The starting design is a 72-residue minibinder that lays its first and third helices against the target, an HTH marR-type domain-containing protein from Actinomycetota.

Starting design: DRRRRRLRRRYRRFRRVADRNPNFRRSFNRFADRYRDFMRSGGLQDDESYRRFSWGMVDYYARFLARIRRSQ

Target: MNADLRDDTTTAVRLRLALVRLTRALRQGNTAGLSPSQLSALTTIDEFGPLRLSALALIESVGAPVATRVVASLEELGLVTRTDDPLDRRATLVTLSREGRATIHELWKQRTLGLSSRLDALSARERADLEAALPALEKMSREL

In silico complex, binder last:
């Protein structure tokens, strides 16, 4: 890396770039053929489902039409199903299908293997330094 | 039991978000009271009560996140 750029940049810029690159590397070939918005929605439905489409929209920070289109595309792929909300007949609940759950589980398995592989490429010293930094990274990752 | 573990996992996640956003702590504390009351009740054994509370938790969480985002 260019030393002059590092003199003008903060640790935050370097960390952001490293995180972006690592995340991209782990996602490349481990997307299950899904767009970023499809994968994000599928992941949310895995964690919080069954859930209302309106709740999904709020969690994903998108408008209702966008959430509707993404869920429709996942449903077309057979990865989610819709059911009526017994508490509100006009509301729809979205849940993972068996295929959707299998897709998510395989995706996470492959990403974990990819990360483990990259950890194995580190020296013992580099791995120790990374492990020592994990509490700080975990504290910083406490988001909304 | 599976229902209890699922709701506990969700509660811990919501609590972590509340811990990072102290201006919204009072709102979360009211939810936390309702959560504790439900977990002490027989509602985990009743399918309708469980489903109603479980979906309500997610709806509350979604609205809680939206409120936090609007304040930023």
């Amino acid at each position: 890396m260019n030393a002059d750029l590092r003199d003008d940049t903060t640790t935050a810029v370097r960390l952001r770039l490293a995180l972006v690159r690592l995340t991209r590397a782990l996602r490349q070939g481990n997307t299950a053929g899904l767009s970023p918005s499809q994968l994000s929605a599928l992941t949310t439905i895995d964690e919080f489902g069954p859930l209302r489409l309106s709740a999904l929209a709020l969690i994903e920070s998108v408008g209702a039409p966008v959430a509707t289109r993404v869920v429709a595309s996942l449903e077309e792929l057979g990865l989610v199903t819709r059911t009526d909300d017994p508490l509100d007949r006009r509301a729809t609940l979205v849940t993972l299908s068996r295929e959707g759950r299998a897709t998510i589980h395989e995706l996470w398995k492959q990403r974990t293997l990819g990360l483990s592989s990259r950890l194995d490429a580190l020296s013992a010293r580099e791995r120790a330094d990374l492990e020592a930094a994990l509490p700080a990274l975990e504290k910083m990752s406490r988001e909304l | 039991d599976r229902r209890r573990r699922r709701l506990r996992r969700r509660y811990r996640r919501f609590r972590r978000v509340a811990d990072r956003n102290p201006n919204f702590r009072r709102s979360f504390n009211r939810f936390a009271d309702r959560y504790r009351d439900f977990m002490r009740s027989g509602g985990l054994q009743d399918d309708e009560s469980y489903r109603r509370f479980s979906w309500g938790m997610v709806d509350y969480y979604a609205r809680f996140l939206a409120r936090i985002r609007r304040s930023q």

From the binder's first helix, Arg10, Arg13 and Phe14 gather around target Phe48, and Arg13 forms a salt bridge with target Glu47. From the third, Val58 and Tyr61 also meet target Phe48, Ala62 rests against target Ala55, Leu58 and Ile59, and Asp59 pairs with target Arg52. Every structure and change in binding here is computed, not measured.

The first candidate changes binder arginine 69 and glutamine 72 to histidine. Under this variant, interaction with the target is predicted to be disfavoured relative to the start. Arg69 hydrogen-bonds to the backbone of target Leu58 and Ile59, while Gln72 has no lasting contact. Histidine may lack the reach for those bonds, but the variant cannot be placed reliably.

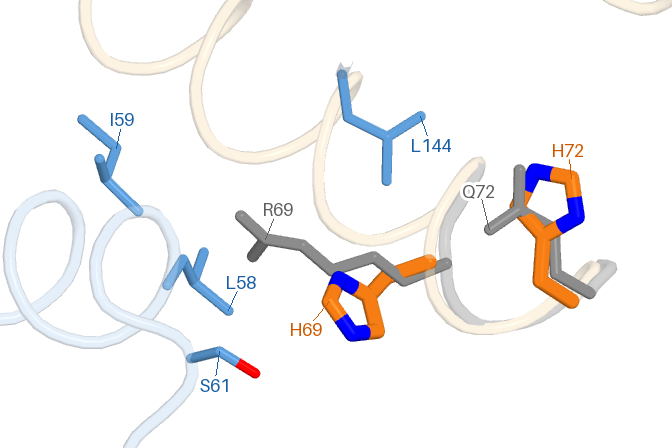
Arginine 69 and glutamine 72 to histidine, overlaid on the earlier pose, with old side chains gray, new ones orange, and target Leu58, Ile59, Ser61 and Leu144 blue. In every panel, a dashed line is a polar contact in that particular model; the discussion ignores those that don't recur across predictions.

Next come arginine 13 to lysine and phenylalanine 14 to tyrosine. By the model's reckoning, this is a weaker binder than the starting design. Both original residues lie against target Phe48, and Arg13 pairs with target Glu47. No dependable pose emerges, so this patch may be sensitive even to conservative substitutions.

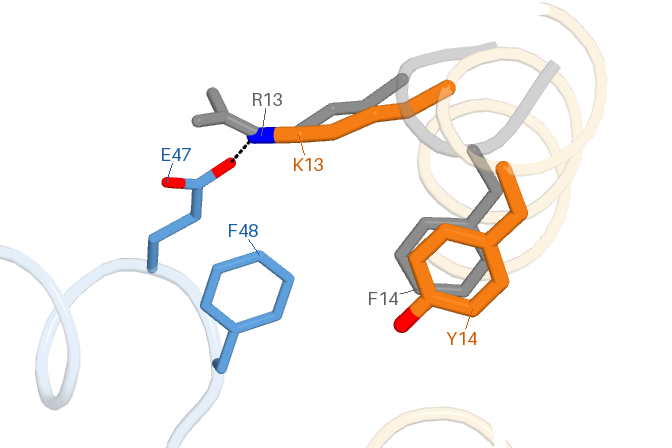
Arginine 13 to lysine and phenylalanine 14 to tyrosine, beside target Glu47 and Phe48.

Changing arginine 10 to valine is expected to raise binding, and this candidate becomes the current lead. The arginine's hydrogen bonds to the backbone of target Phe48 and Gly49 go, while valine keeps the packing against Phe48. A compact nonpolar side chain may suit that aromatic neighbour better than a long, charged one, provided the helix around it is undisturbed.

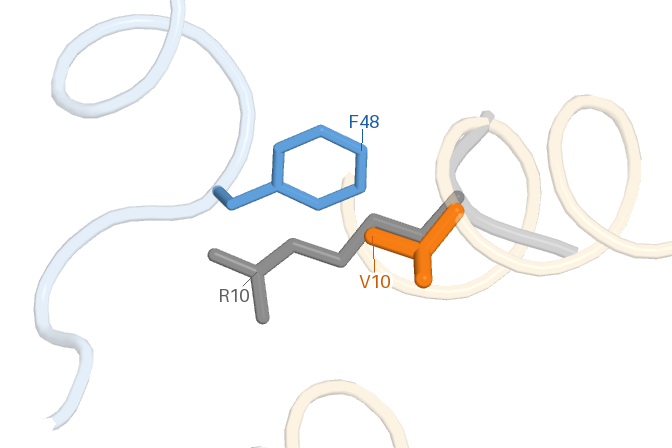
Arginine 10 to valine, beside target Phe48.

The form with asparagine 21 to histidine and arginine 34 to lysine is modelled to perform better than the current lead, and both substitutions carry forward. Neither position, in a loop and the second helix respectively, holds a target contact before or after, so the contacts do not explain the gain.

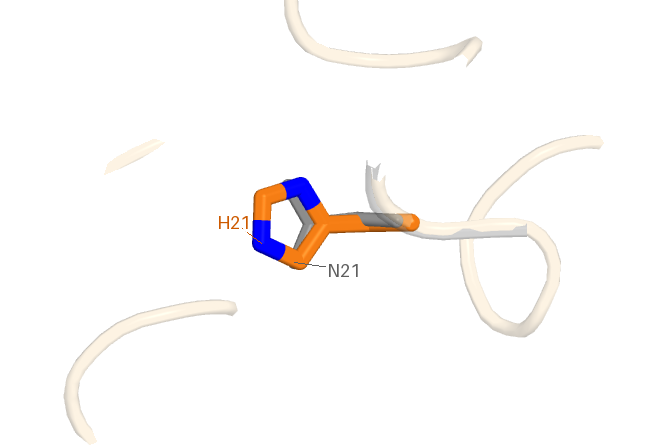
Asparagine 21 to histidine, with no target residue near enough to draw.

Combining glutamate 48 to tryptophan with arginine 69 to glutamine likely disfavours complex formation strongly. In the lead's third helix, Glu48 lies against target Leu87, and Arg69 touches target Ser61 besides making its backbone hydrogen bonds. Added bulk or lost reach could be responsible, though the variant has no trustworthy pose.

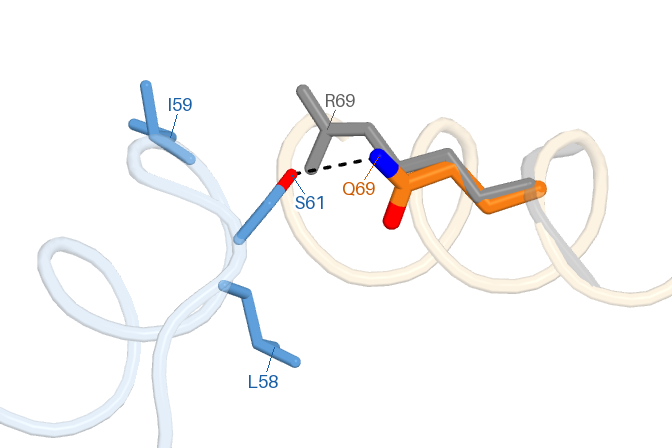
Arginine 69 to glutamine, near target Leu58, Ile59 and Ser61.

Following aspartate 59 to arginine and leucine 65 to histidine, the target is predicted to be bound far worse than by the current lead. Binder Asp59 pairs with target Arg52, and binder Leu65 covers target Ile59. The new arrangement is uncertain, but it plausibly brings like charges together and makes a hydrophobic contact more polar.

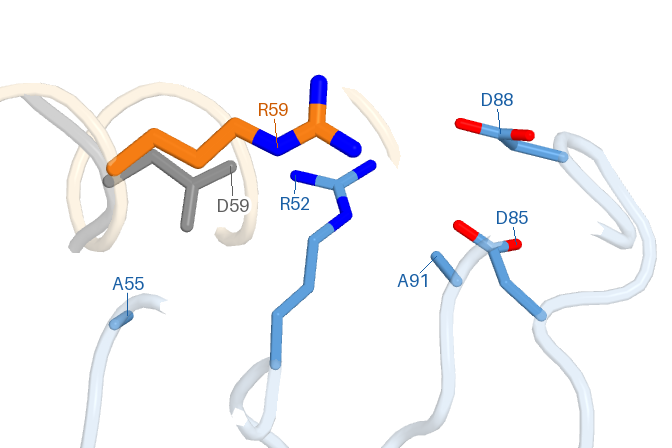
Aspartate 59 to arginine, overlaid on the earlier pose near target Arg52, Asp85 and Asp88.

With glutamate 48 to valine and alanine 62 to lysine, the computed interaction is heavily disfavoured. The lead's Glu48 meets target Leu87, and its Ala62 nestles among target Ala55, Leu58 and Ile59. No reliable pose results. Lysine is probably too long and too charged for that nonpolar spot, although the valine may contribute.

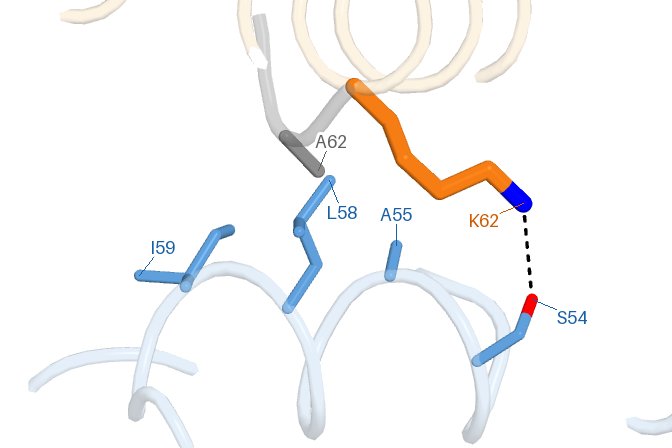
Alanine 62 to lysine, among target Ser54, Ala55, Leu58 and Ile59.

Another candidate takes arginine 13 to glycine and alanine 62 to arginine. The model rates it a much weaker binder than the current lead and cannot settle its position. Glycine removes the side chain that engages target Glu47 and Phe48 and may loosen the helix, while arginine probably crowds the space beside target Ala55, Leu58 and Ile59.

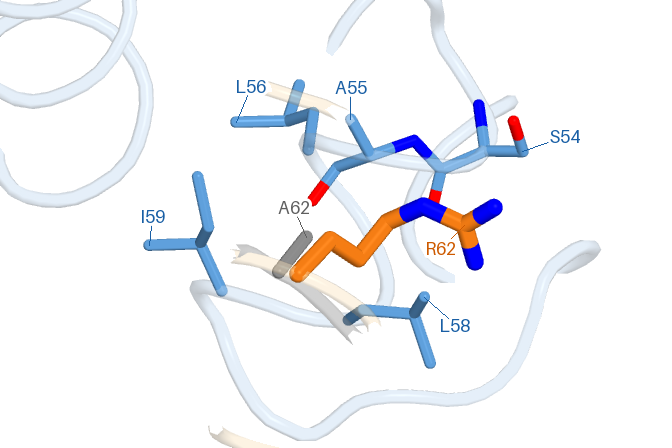
Alanine 62 to arginine, overlaid on the earlier pose near target Ala55, Leu58 and Ile59.

Introducing arginine 9 to tyrosine, arginine 12 to tyrosine and arginine 69 to serine is expected to lower binding. Tyr9 hydrogen-bonds to and leans on target Glu47, whose backbone Arg9 binds in the lead, and position 12 only grazes target Glu143 either way. Ser69 loses the arginine's hold on target Leu58, Ile59 and Ser61, and binder Arg16 loses its packing against target Glu143. These losses may outweigh binder Arg6's new contacts with target Glu47 and Phe48.

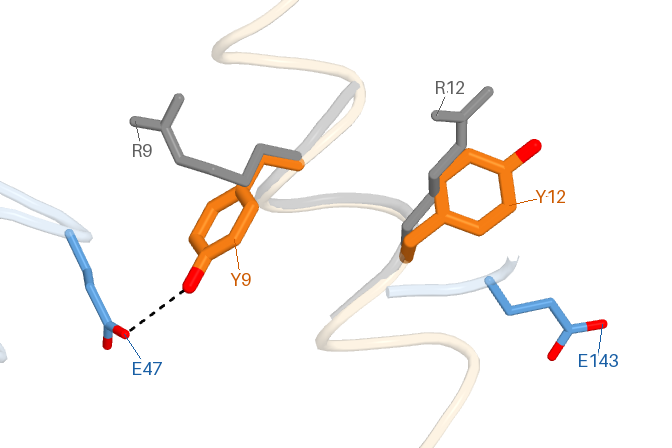
Arginines 9 and 12 to tyrosine, with target Glu47 and Glu143.

The form carrying arginine 6 to isoleucine, arginine 52 to phenylalanine and aspartate 59 to glutamine is computed to perform far worse than the current lead. Binder Arg6 hydrogen-bonds to the backbone of target Phe48 and Gly49, binder Arg52 rests on target Leu87, and binder Asp59 pairs with the target's own Arg52. The pose is unresolved, but isoleucine cannot supply those hydrogen bonds, nor glutamine the negative charge.

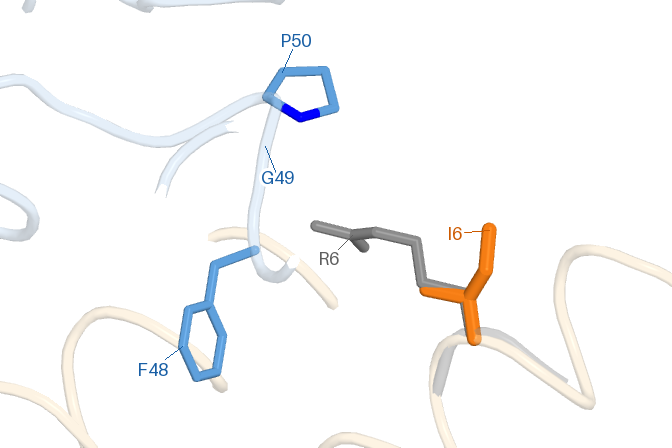
Arginine 6 to isoleucine, overlaid on the earlier pose near target Phe48, Gly49 and Pro50.

Valine 58 to alanine likely disfavours complex formation by a wide margin. Binder Val58 sits against target Phe48 and Leu51, and the variant finds no convincing placement. With the neighbouring binder residues as they stand, the smaller side chain may leave this hydrophobic contact underfilled.

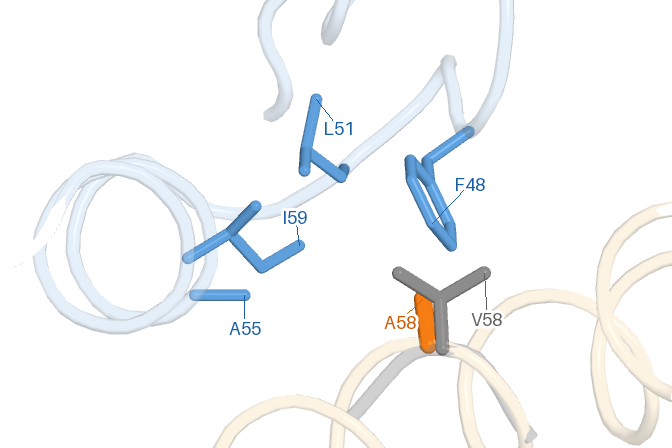
Valine 58 to alanine, with target Phe48, Leu51, Ala55 and Ile59.

Following valine 10 to proline, the target is predicted to be bound worse than by the current lead. Proline still meets target Phe48, but binder Arg6 loses its hydrogen bond to that residue's backbone, and binder Arg16 its packing against target Glu143. Proline lacks a backbone amide hydrogen and may shift the first helix in a way this lead accommodates poorly.

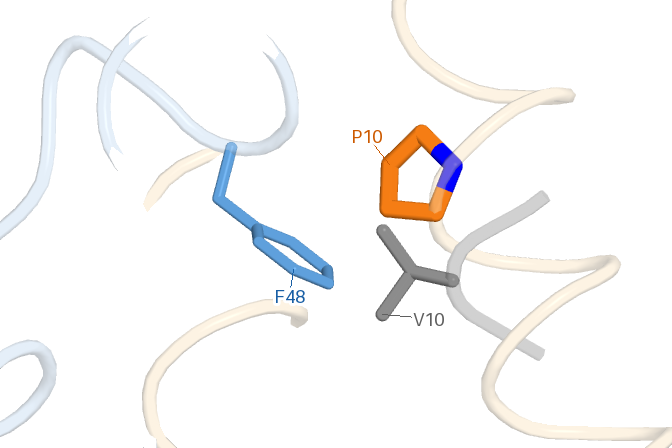
Valine 10 to proline, beside target Phe48.

Under arginine 15 to lysine and alanine 66 to glutamate, the modelled interaction is disfavoured. Position 15 loses a faint touch on target Leu144, while Glu66 presses against target Leu58, which alanine only brushes. Setting a carboxylate beside a nonpolar side chain may cost more than the added contact returns.

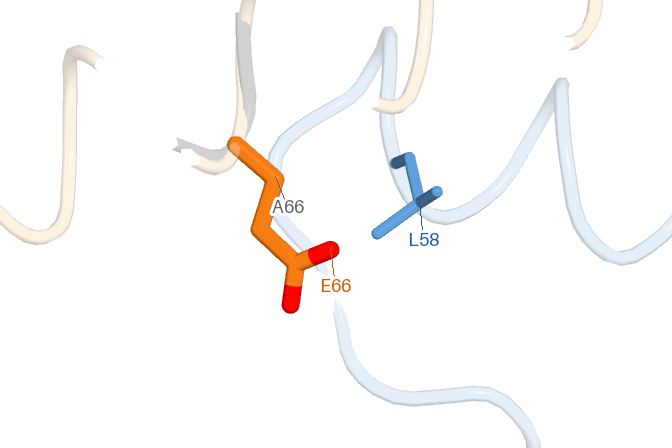
Alanine 66 to glutamate, beside target Leu58.

The next candidate joins arginine 13 to leucine, arginine 16 to lysine and aspartate 59 to tyrosine. By the model's reckoning, it binds far more weakly than the current lead. The original residues form salt bridges with target Glu47, Glu143 and Arg52 respectively. The variant cannot be placed with assurance, and losing the charges at binder positions 13 and 59 is a plausible cause.

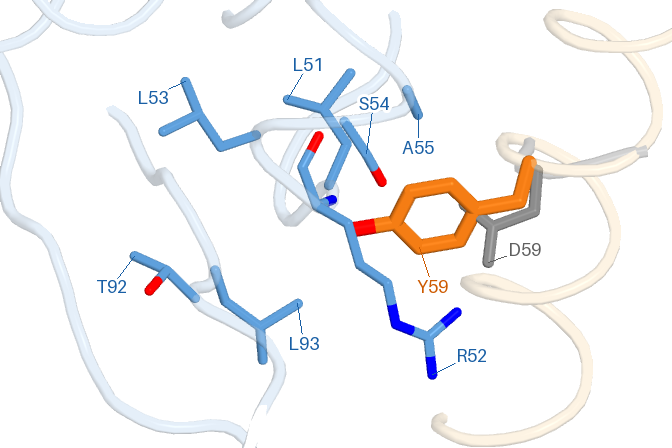
Aspartate 59 to tyrosine, overlaid on the earlier pose near target Arg52, Ala55 and Leu93.

Introducing arginine 6 to glutamine and arginine 15 to phenylalanine is expected to lower binding. Binder Arg6 hydrogen-bonds to the backbone of target Phe48 and Gly49, whereas Gln6 only skims those residues and target Glu47. Position 15 loses its slight contact with target Leu144. The shorter glutamine may fall short of the target's backbone, though the two substitutions are not separated.

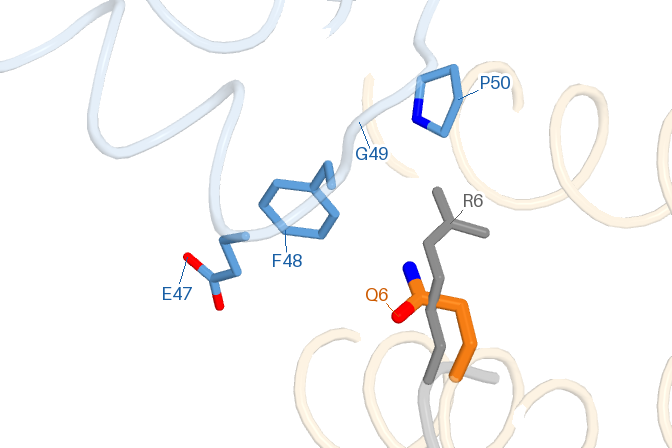
Arginine 6 to glutamine, near target Glu47, Phe48, Gly49 and Pro50.

The form with valine 10 to proline, tryptophan 55 to valine and valine 58 to alanine is modelled to perform far better than the current lead, and all three substitutions carry forward. Binder Trp55 lies against target Asp85 and Leu93, whereas Val55 meets target Arg52 and Leu93. Pro10 keeps the contact with target Phe48, and Ala58 those with target Phe48 and Leu51. Binder Arg6 and Arg9 lose backbone hydrogen bonds to target Phe48 and Glu47 respectively, but Arg9 gains a salt bridge with target Asp46, Arg13 gains packing against target Glu47, and Tyr61 reaches target Ile59.

The proline and the alanine are each predicted to be unfavourable alone, so the outcome may depend on context. Perhaps removing the bulky tryptophan lets the helices settle into a fit that suits both, although that substitution is not tested by itself.

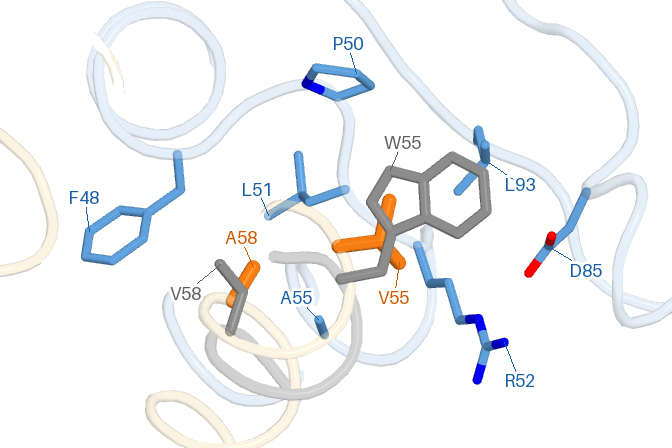
Tryptophan 55 to valine and valine 58 to alanine, with target Phe48, Leu51, Arg52, Asp85 and Leu93.

Combining arginine 52 to isoleucine with tyrosine 61 to lysine likely disfavours complex formation strongly. Binder Arg52 rests on target Leu87, and binder Tyr61 spans target Phe48 and Ile59. The variant's placement is unclear, but trading an aromatic ring for a charged chain between two hydrophobic residues could account for much of the loss.

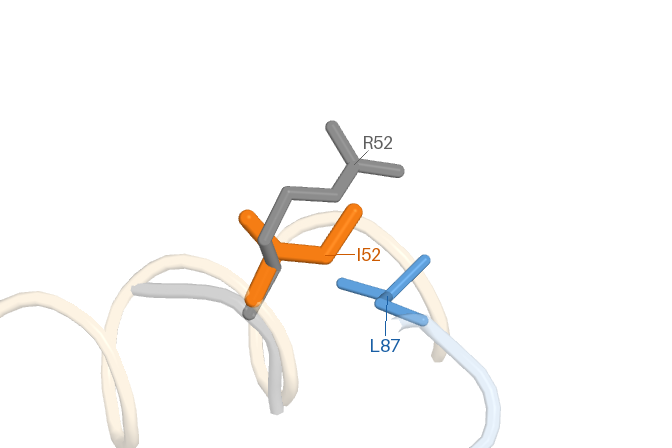
Arginine 52 to isoleucine, overlaid on the earlier pose near target Leu87.

Following glutamate 48, valine 55 and aspartate 59 each to glutamine, the target is predicted to be bound far worse than by the current lead. Binder Gln48 loses a light contact with target Leu87, and Gln55 keeps target Leu93 but leaves target Arg52. Gln59 only brushes target Arg52 and Ala55, with the salt bridge gone. Binder Pro10 gains packing against target Glu47 as binder Arg13 loses it, and binder Arg52 comes off target Leu87. The loosened hold on target Arg52 is a plausible cause.

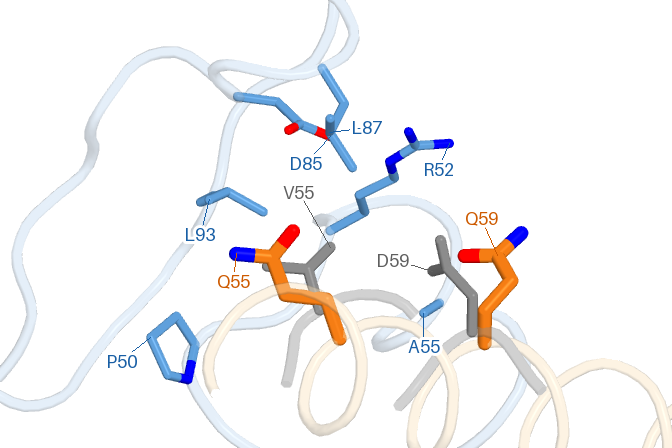
Valine 55 and aspartate 59 to glutamine, with target Arg52, Ala55, Leu87 and Leu93.

The best design overall carries arginine 10 to proline, asparagine 21 to histidine, arginine 34 to lysine, tryptophan 55 to valine and valine 58 to alanine. It is predicted to bind far better than the start, with a confidently modelled interface.

Final design: DRRRRRLRRPYRRFRRVADRHPNFRRSFNRFADKYRDFMRSGGLQDDESYRRFSVGMADYYARFLARIRRSQ

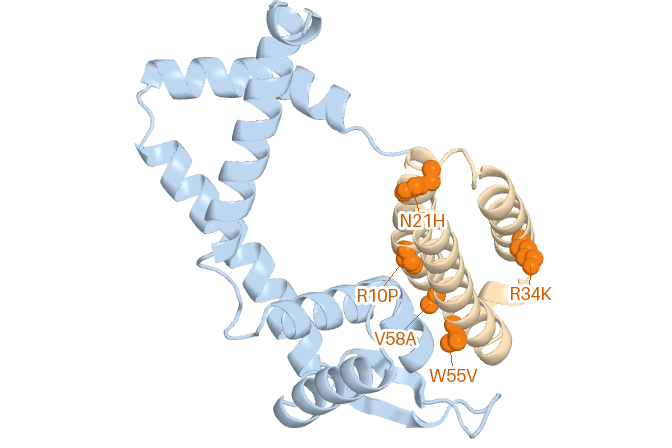
The whole final complex, with the target pale blue, the binder pale orange, and side chains that differ from the start as orange spheres.

The predictions favour a close-fitting hydrophobic centre with complementary charges around it. Binder Pro10, Ala58 and the aromatic Tyr61 surround target Phe48, and Val55 meets target Arg52 and Leu93. The compact residues at binder positions 10, 55 and 58 are favoured as a set, so the proline or the alanine should not be taken alone. Beside target Ala55, Leu58 and Ile59, binder position 62 appears to need a small nonpolar side chain, with Leu65 adding cover on target Ile59.

Around that centre, the favoured binder has arginines at 9, 13 and 16 facing target Asp46, Glu47 and Glu143, and aspartate at 59 facing target Arg52. Binder Arg69 reaches the backbone of target Leu58 and Ile59, and binder Arg52 rests on target Leu87. The predictions argue against removing the negative charge at binder position 59, shortening the arginines at 6, 13 or 69, or placing charged side chains at 61, 62 or 66, although each of those cautions rests on candidates with more than one substitution.